# Designing a minibinder against a glyoxalase/dioxygenase-domain protein from Bacillaceae

The target is a glyoxalase/fosfomycin resistance/dioxygenase domain-containing protein from Bacillaceae.

Target sequence: MRFHHLGLEVFSIDDSLSFYCGYLQFELEQVLLLGGEKIYFLTNGGLRLELVESKEAPNMHICFEVKEFPANLPADKEYHSYENGWESCFFNNGEGQLIELLKRN

Starting design of the binder: MKKKIDGVEVIEVKVKNNGAGGGKSFRRRRKRKSKSNSWRSLIQQMLSIFKILFKAEKEDKEFKANIKTLFQVFLHVFKQFLKRLKKQ

Predicted complex (target, then binder):
């Protein structure tokens, strides 16, 4: 299991890109259109951000890349699969923190 | 047809299976239920994420170099949240 990204909901993607890329020296790594939603991946060293624009509140999550999903994930888990071979699973841990597990292949 | 943003192609990836809800907000449900209107909830998420990441990556030299940057990211997220509250 390896750290993959910090997920951030942002109020303005343009303002966020200006700040992270222009001021904090992040580089735009990739932009995906996932199910109609634009996802921006930014990197600076070993830190990766996943930005998604949202009008609601700025939720955060942490994502780890795994080879296999654990069998005993919480009952409220949400599973997603994508045509590029990615699979992800969201759940809340015992402290209510949103966790994503990402499996590629 | 593909478009570029700052020299990076936008790649469309279609959802194959969208969870139990069959819902359209595929990255969504726990995000919607968070206490994002509360600065206390936002701080709790930041502290929790830092603890989780620290435990997972504390022996990684890249993580140590990234701590300052991570704190600057957290500070920016908090500032943007406060700006939004003032506009409400």
């Amino acid at each position: 299991m390896r750290f993959h990204h910090l997920g951030l909901e942002v109020f303005s993607i343009d303002d966020s890109l200006s700040f992270y890329c222009g001021y904090l020296q992040f580089e735009l790594e990739q932009v995906l259109l996932l199910g109609g939603e634009k996802i921006y991946f930014l990197t600076n060293g070993g830190l990766r951000l996943e930005l998604v624009e949202s009008k609601e509140a700025p939720n955060m999550h942490i994502c780890f890349e795994v080879k296999e999903f654990p069998a005993n994930l919480p009952a409220d888990k949400e599973y997603h699969s994508y045509e590029n071979g990615w699979e992800s699973c969201f759940f809340n841990n015992g402290e209510g923190q949103l966790i994503e597990l990402l499996k590629r292949n | 047809m593909k478009k570029k943003i700052d020299g990076v192609e936008v790649i469309e990836v279609k959802v194959k299976n969208n969870g139990a809800g069959g819902g359209k907000s595929f990255r969504r449900r726990r995000k919607r239920k968070s206490k994002s209107n509360s600065w206390r909830s936002l701080i709790q998420q930041m502290l929790s994420i830092f603890k989780i990441l620290f435990k997972a990556e504390k022996e990684d030299k890249e993580f140590k170099a990234n701590i300052k940057t991570l704190f600057q990211v957290f500070l920016h997220v908090f500032k943007q949240f406060l700006k939004r509250l003032k506009k409400q």

Every structure and every outcome below is computed; none of these binders has been made or tested in a laboratory.

## Trial 1: G19T + I49T + H76Y

The first trial changes three helical positions of the starting design. Gly19, in the binder's first helix, pairs backbone to backbone with the target's Tyr79. Ile49, in the third helix, packs against target residues Leu6, Met60, His61, Ile62 and Gln97. His76, in the fourth, rests on Phe19 and Tyr20.

The trio ranks worse in predicted binding, so the starting design remains the best design so far. Thr19 adds a side-chain hydrogen bond to the backbone of Tyr79, and Tyr76 gains one to the backbone of Asp15, but Thr49 keeps only Ile62. A likely reason is that threonine, smaller and more polar than isoleucine, gives up hydrophobic contact.

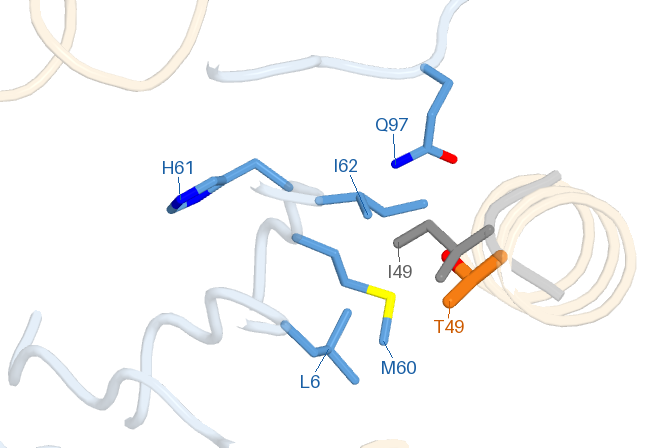
I49T beside target residues Leu6, Met60, His61, Ile62 and Gln97, with the old side chain gray, the new one orange and the target blue. Throughout, dashed lines are the polar contacts of just the one model drawn; a bond that most other predictions lack is treated as absent in the text.

## Trial 2: F26P + K31R + S36P

These mutations fall in and just after the binder's second helix. Phe26 packs on the target's Leu34, Glu37 and Tyr82, and its backbone hydrogen-bonds to His80. Lys31 lies on Leu98, with a backbone hydrogen bond to Asn59. Ser36, in the following loop, touches Ala57.

The combination ranks better, and all three mutations carry forward in the new best design. Pro26 now packs only on His80, while Pro36 meets Pro58 and Asn59. Arg31 keeps Leu98 and the backbone bond, and adds salt bridges with Glu9 and Glu37. Arginine's positive charge beside two acidic residues probably helps, though the trial doesn't separate it from the prolines.

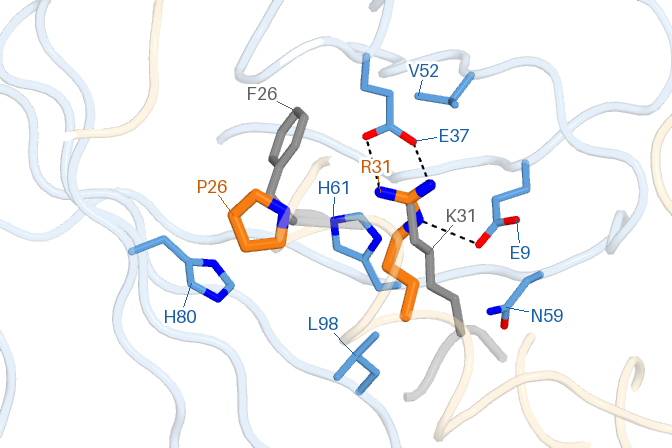
K31R and F26P, with target residues Glu9, Glu37, Val52, Asn59, His61, His80 and Leu98.

## Trial 3: N18S + N66Q + T69I

Asn18, in the first helix, has no lasting contact with the target in the best design so far. Asn66 and Thr69 both sit in the fourth helix: the first packs on the target's Leu47, the second on Phe26 and Leu47.

The score is essentially unchanged, and the mutations aren't kept. Ser18 remains free of the target, Gln66 extends its contact to Asn44, and Ile69 covers the same two residues as threonine did. The similar contacts are consistent with the flat result.

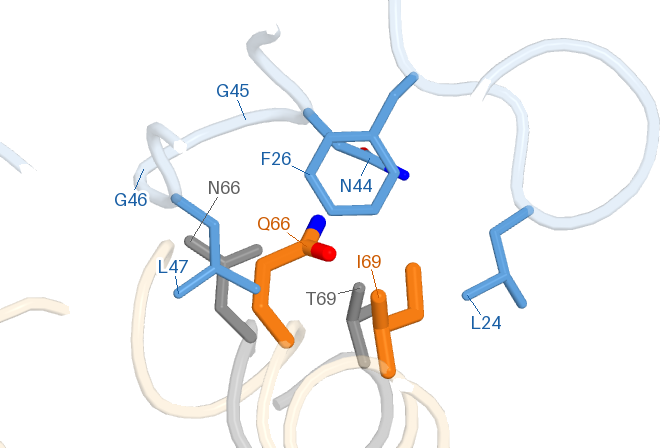
T69I and N66Q, with target residues Leu24, Phe26, Asn44, Gly45, Gly46 and Leu47.

## Trial 4: R30K + I49A + F74Y

Arg30, in the second helix, forms salt bridges with the target's Asp76 and Glu78, packs on Glu78 and Phe90, and hydrogen-bonds to Asn92. Ile49 again covers Leu6, Met60, His61, Ile62 and Gln97. Phe74, in the fourth helix, packs on Met60.

This version is inferior by the score, and the best design so far stands. Lys30 retains the Asp76 salt bridge but not the one with Glu78, and Tyr74 still reaches Met60. Ala49 loses all of isoleucine's packing, leaving a backbone hydrogen bond to Gln97. The small alanine side chain probably leaves hydrophobic surface uncovered.

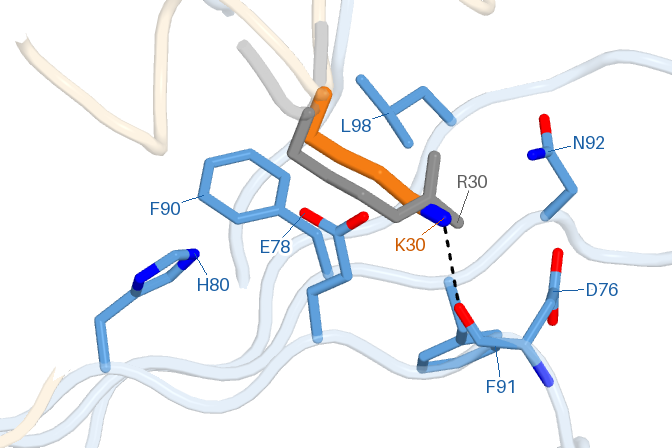
R30K, with target residues Asp76, Glu78, His80, Phe90, Phe91, Asn92 and Leu98.

## Trial 5: S25P + R30K + K35L

Ser25, in the loop before the second helix, pairs backbone to backbone with the target's Gly35 and hydrogen-bonds to Glu37. Arg30 has the same contacts as before. Lys35, in the loop after that helix, forms a salt bridge with Glu56.

The trio ranks worse and is set aside. Pro25 has no lasting target contact, Lys30 only grazes Glu78, and Leu35 makes slight contact with Asn59. The shared theme is lost polar and charged partners, a plausible cause that can't be pinned on one mutation.

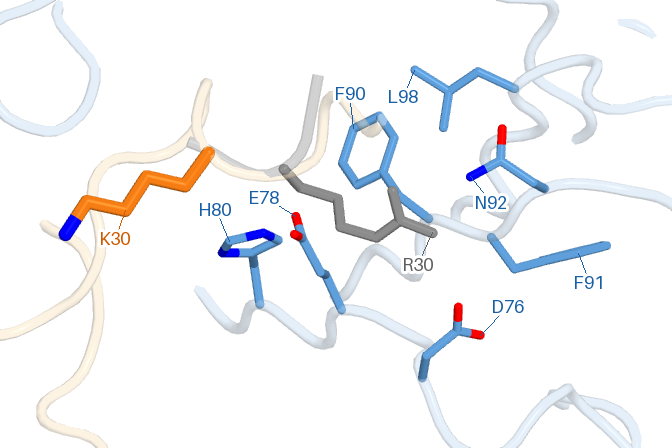
R30K in the company of S25P and K35L, with target residues Asp76, Glu78, His80, Phe90, Phe91, Asn92 and Leu98.

## Trial 6: V10I + L42F + E62D

Val10, in the second strand, packs on the target's Val31. Leu42, in the third helix, touches Pro58, and Glu62, in the fourth, lies against Gly46.

By the score this design is inferior, so nothing carries forward. Ile10 adds contact with Lys38 and Phe42 adds Met60, whereas Asp62 loses its hold on Gly46. Away from the mutated sites, the binder's Lys35 loses its salt bridge with the target's Glu56. With gains and losses mixed, the contacts don't settle the cause.

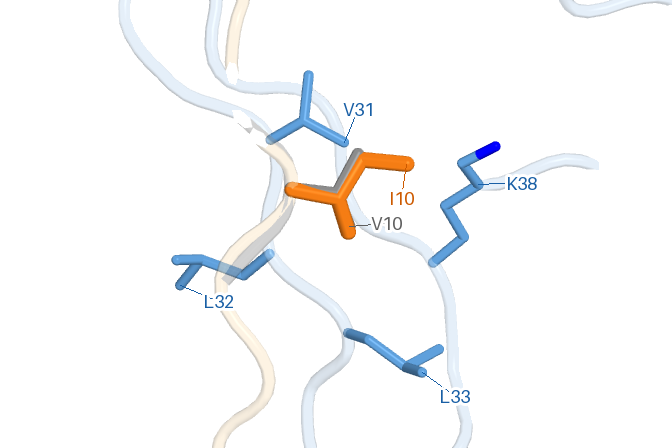
V10I, with target residues Val31, Leu32, Leu33 and Lys38.

## Trial 7: V10I + K24T + S25Y

Val10 returns, still packing on the target's Val31. Lys24, at the end of the first helix, makes only marginal contact with Gly35, while its neighbor Ser25 has the hydrogen bonds to Gly35 and Glu37 described above.

The result ranks worse, and the previous best is retained. Ile10 keeps Val31, but neither Thr24 nor Tyr25 holds a lasting contact. The binder's Arg27 also loses its salt bridge with Glu50. Replacing the small, polar Ser25 with a bulky aromatic may be costly here, although the three mutations are untested apart.

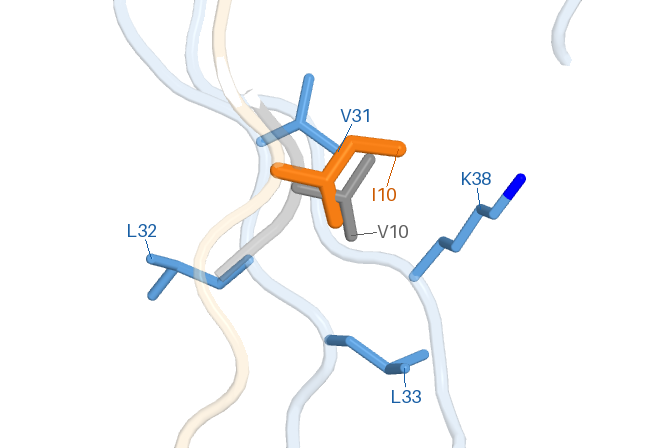
V10I in the company of K24T and S25Y, with target residues Val31, Leu32, Leu33 and Lys38.

## Trial 8: K2R + S48L + L70F

Lys2, in the leading loop, doesn't engage the target. Ser48, in the third helix, packs on the target's Gln97, and Leu70, in the fourth, lightly touches Leu6 and Leu47.

Predicted binding ranks worse, and the mutations are dropped. Arg2 still finds no partner, and Phe70 packs more firmly on Leu47. Leu48 reaches both Glu95 and Gln97; setting a greasy side chain beside a charged and a polar residue is a possible drawback.

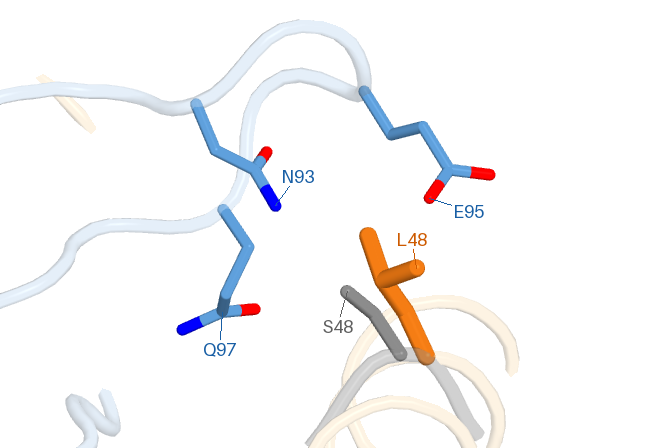
S48L, with target residues Asn93, Glu95 and Gln97.

## Trial 9: R28Y + S34K + I52L

Arg28 and Ser34 belong to the second helix. The former barely meets the target's Glu37; the latter hydrogen-bonds to Asn92 and packs on Leu98. Ile52, in the third helix, covers Ile62, Phe64 and Gln97.

This trial also ranks worse, leaving the best design so far in place. Tyr28 packs on Glu78, Lys34 loses its target contacts, and Leu52 keeps Ile62 and Phe64 but not Gln97. Arg30 drops its bonds to Glu78 and Asn92 as well. Lost polar contacts along the second helix may explain the decline.

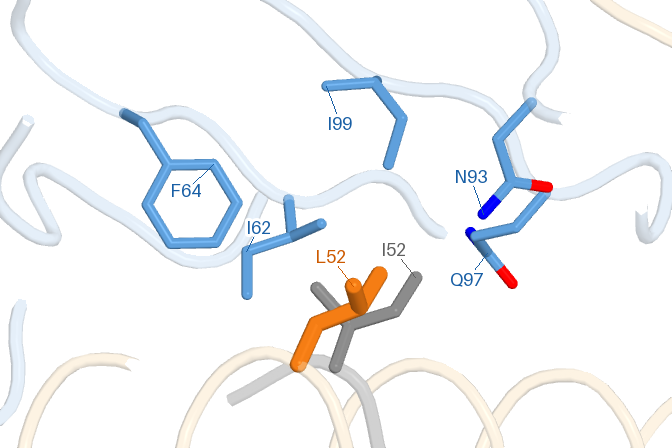
I52L, with target residues Ile62, Phe64, Asn93, Gln97 and Ile99.

## Trial 10: V15Q + L53I + F81M

Val15, in a binder loop, packs on the target's Tyr82. Leu53, in the third helix, fits against Phe3 and Ile62. Phe81, in the fourth, sits on Pro58.

The design is inferior by the score and isn't adopted. Gln15 keeps Tyr82 and gains a hydrogen bond to His80, while Ile53 and Met81 retain their predecessors' partners. The contacts at the mutated positions therefore don't explain the outcome. Elsewhere, Arg30 loses its links to Glu78 and Asn92, which may contribute.

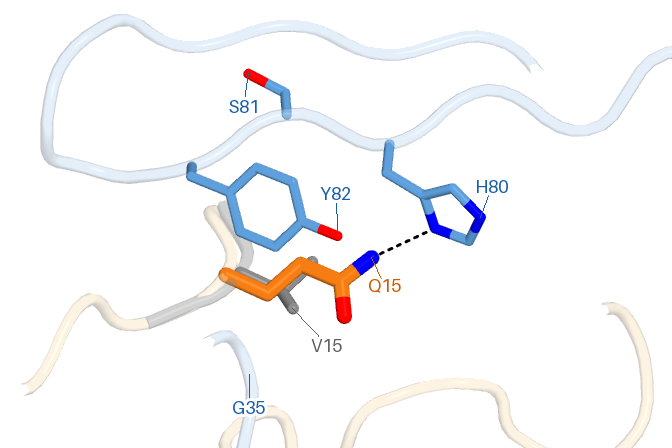
V15Q, with target residues Gly35, His80, Ser81 and Tyr82.

## Trial 11: N66T + L70N + Q80Y

All three positions lie in the fourth helix. Asn66 packs on the target's Leu47, Leu70 lightly meets Leu6 and Leu47, and Gln80 brushes Phe11.

The combination ranks far worse, so the best design so far is unchanged. Tyr80 gains packing on Val10, Phe11 and Pro58, yet Thr66 loses Leu47 and Asn70 hardly touches it. Polar asparagine is probably a poor partner for that hydrophobic leucine. Whether this accounts for so large a drop is unclear.

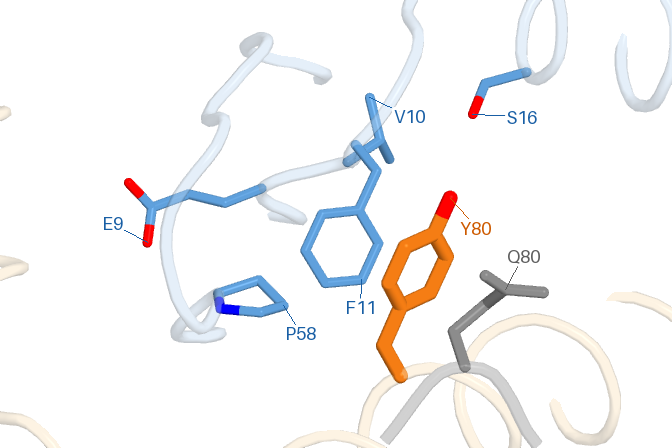
Q80Y, with the old binder laid onto the new pose and target residues Glu9, Val10, Phe11, Ser16 and Pro58.

## Trial 12: I5E + E12L + L53M

Ile5, in the first strand, packs on the target's Leu17 and Leu28. Glu12, in a loop, rests on Leu33, and Leu53 covers Phe3 and Ile62.

The score hardly moves, and the mutations aren't carried forward. Leu12 and Met53 keep the old partners. Glu5 swaps its hydrophobic contacts for a salt bridge with Lys38 and a hydrogen bond to Tyr40. This new pairing of opposite charges may offset the lost packing.

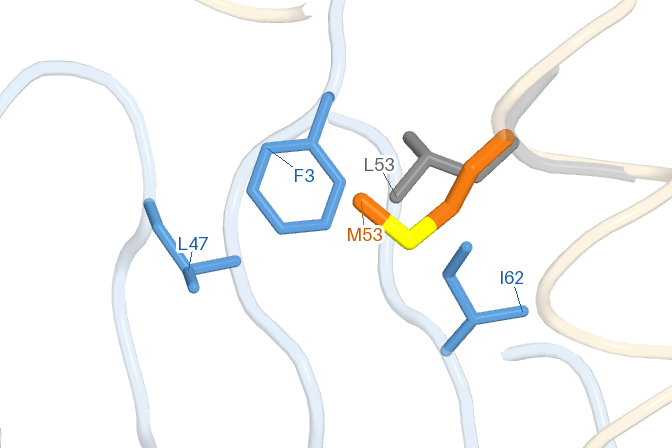
L53M, with target residues Phe3, Leu47 and Ile62.

## Trial 13: R29L + S48T + F74W

Arg29, in the second helix, has no lasting target contact. Ser48 packs on the target's Gln97, and Phe74 on Met60.

The trio ranks worse and is discarded. Leu29 stays clear of the target, Thr48 adds contact with Glu95, and Trp74 still packs on Met60. These local contacts give no clear reason for the loss. Arg27 and Arg31 do give up packing on Tyr82 and Leu98, respectively.

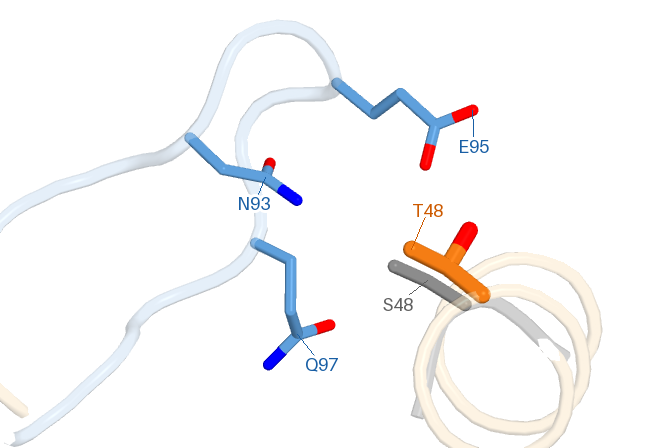
S48T, with target residues Asn93, Glu95 and Gln97.

## Trial 14: I11P + V13E + K16S

These loop residues run alongside the target. Ile11 pairs backbone to backbone with the target's Val31 and Leu33; Val13 does so with Leu33 and Gly35, and packs on Leu34, Tyr82 and Asn84. Lys16 pairs with Ser81 and also touches Tyr82 and Glu83.

The design is superior by the score, and all three mutations join those from Trial 2 in the new best design. Yet Pro11, Glu13 and Ser16 have no lasting target contacts. Elsewhere, Arg27 gains a salt bridge with Glu37 and a hydrogen bond to Tyr82. That may compensate in part, but the contacts don't fully explain the improvement.

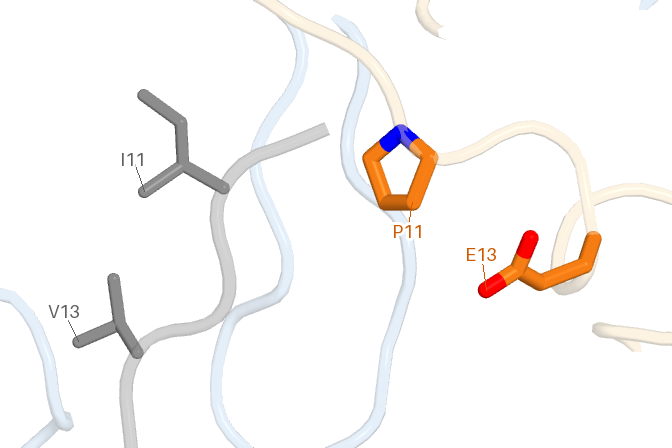
V13E and I11P, with the old binder laid onto the new pose and no target residue close enough to be drawn.

## Trial 15: K35R + N66D + Q80K

In the updated best design, Lys35 still forms its salt bridge with the target's Glu56. Asn66 hydrogen-bonds to the side chain and backbone of Asn44 and packs on Leu47, while Gln80 packs on Phe11.

The score is about level, and the mutations aren't retained. Arg35 touches Glu56 and Asn59 and hydrogen-bonds to the backbone of Glu56. Asp66 loses the Asn44 bonds, but Lys80 gains a salt bridge with Asp15. That favorable charge pairing may balance the loss.

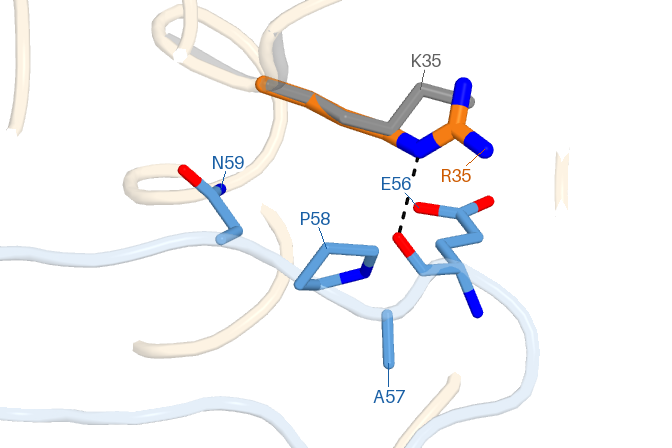
K35R, with target residues Glu56, Ala57, Pro58 and Asn59.

## Trial 16: Q45L + Q72F + R84Y

Gln45, in the third helix, hydrogen-bonds to the target's Asn59 and to the backbone of Met60. In the fourth helix, Gln72 packs on Leu24, and Arg84 packs on Phe11, Ala57 and Pro58 while hydrogen-bonding to the backbone of Glu56, Ala57 and Pro58.

The trial ranks far worse, and the best design so far is kept. The modelled binder also shifts on the target. Leu45 and Tyr84 keep packing contacts but lose those hydrogen bonds; Phe72 still meets Leu24. Loss of polar bonding is a likely contributor, shared between at least two mutations.

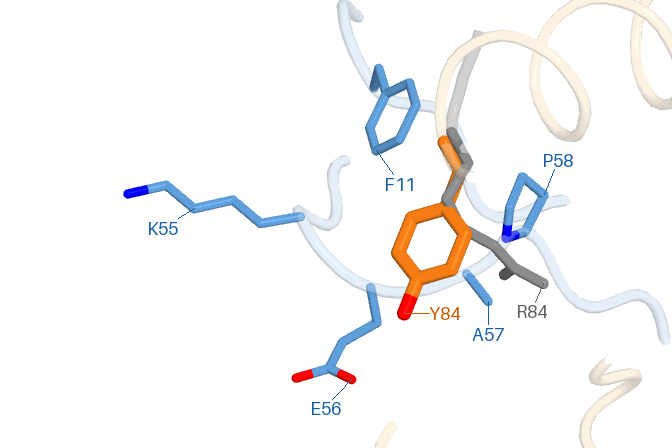
R84Y, with target residues Phe11, Lys55, Glu56, Ala57 and Pro58.

## Trial 17: R31K + L53F + Q72G

Arg31 forms salt bridges with the target's Glu9 and Glu37, packs on Leu98, and has a backbone hydrogen bond to Asn59. Leu53 covers Phe3 and Ile62, and Gln72 packs on Leu24.

Predicted binding is far worse, so none of these mutations is adopted. The pose shifts again. Lys31 merely skims Glu78 and Phe90, Phe53 exchanges Ile62 for Leu47, and Gly72 has little contact left. Losing Arg31's charge pairs probably hurts, but the other changes share the blame.

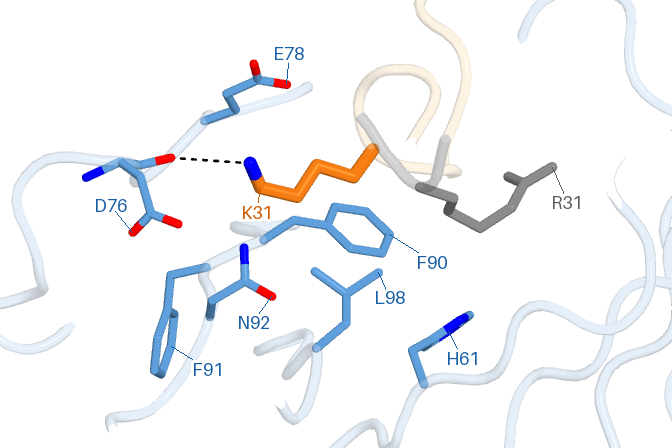
R31K, with target residues His61, Asp76, Glu78, Phe90, Phe91, Asn92 and Leu98.

## Trial 18: R30A + A56V + E57L

Arg30 forms salt bridges with the target's Asp76 and Glu78 and packs on Phe90. Ala56, in the third helix, meets Phe64; next to it, Glu57 packs on Phe3 and hydrogen-bonds to its backbone.

The design scores about the same, and the best design so far stays. Ala30 keeps only Phe90, Val56 still packs on Phe64, and Leu57 keeps Phe3 without the hydrogen bond. The visible losses don't translate into a clear penalty, and the contacts don't show why.

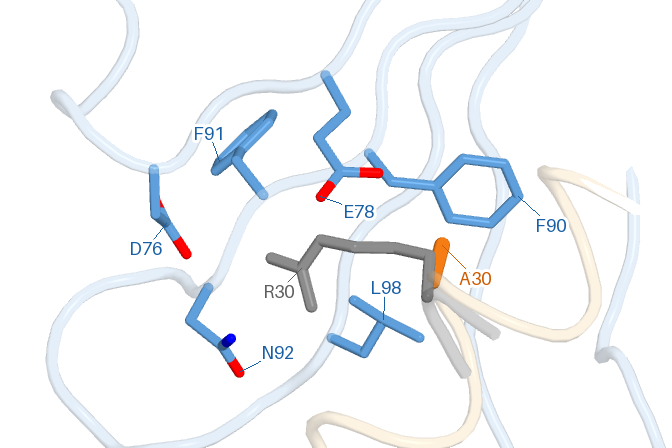
R30A, with target residues Asp76, Glu78, Phe90, Phe91, Asn92 and Leu98.

## Trial 19: R28L + I52P + L70S

Arg28 makes light contact with the target's Glu37, Ser54, Lys55 and Glu56. Ile52 packs on Ile62, Phe64 and Gln97, and Leu70 on Leu47.

The trio ranks far worse and is rejected. Leu28 barely reaches Glu37, Pro52 only grazes Gln97, and Ser70 nearly loses Leu47. The pose shifts as well. Proline is poorly suited to the middle of a helix, so I52P is a plausible source of disruption, alongside the lost packing at position 70.

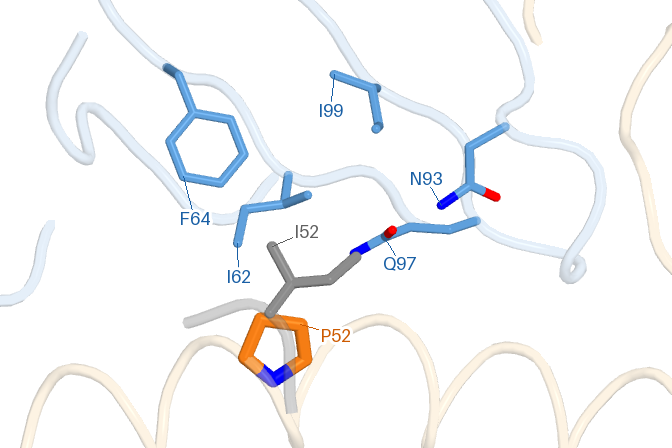
I52P, with target residues Ile62, Phe64, Asn93, Gln97 and Ile99.

## The overall best design

The best design overall comes from Trial 14. It carries I11P + V13E + K16S + F26P + K31R + S36P and ranks better than the starting design.

Final design of the binder: MKKKIDGVEVPEEKVSNNGAGGGKSPRRRRRRKSKPNSWRSLIQQMLSIFKILFKAEKEDKEFKANIKTLFQVFLHVFKQFLKRLKKQ

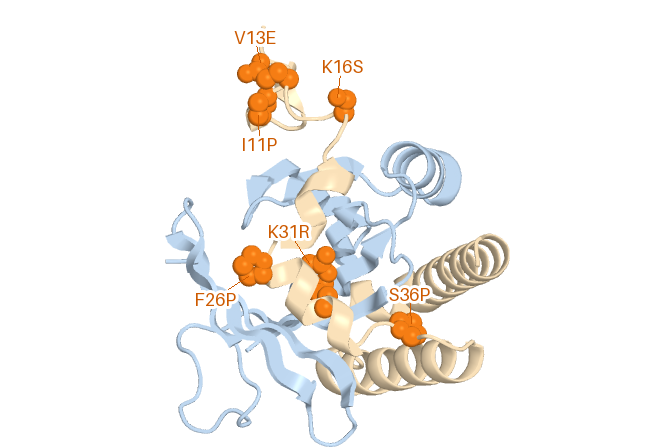
The whole final complex, with the target pale blue, the binder pale orange and the side chains that differ from the start shown as orange spheres.

## What this target wants from a binder

The predictions favor a hydrophobic third helix. Ile49 and Ile52 cover the target's Leu6, Met60, Ile62 and Phe64, and every replacement tried at either position sits in a lower-ranked design. Keep them large and hydrophobic, and avoid proline at 52. Leu53 is less strict: methionine appears in a level trial, isoleucine and phenylalanine in worse ones.

On the second helix, arginine at 31 suits acidic Glu9 and Glu37. Gaining it accompanies an improvement and losing it a large decline, though never alone. Arg30 is less certain: lysine appears in two worse trials, but alanine in a level one. Ser25 is best left small and polar, as proline and tyrosine both coincide with losses.

On the fourth helix, position 70 favors a hydrophobic residue facing Leu47; asparagine and serine accompany large declines, and even phenylalanine gives no gain. Gln45 and Arg84 are worth keeping for their hydrogen bonds, though they were changed only together. Positions 66 and 69 have some freedom: glutamine or aspartate at 66 and isoleucine at 69 appear in level trials.

Finally, more contact doesn't guarantee a better prediction. Tyr80 gains packing in a far worse design, while the loop mutations at 11, 13 and 16 lose contact in a better one. Since every trial combines mutations, testing them singly would be the most informative next step.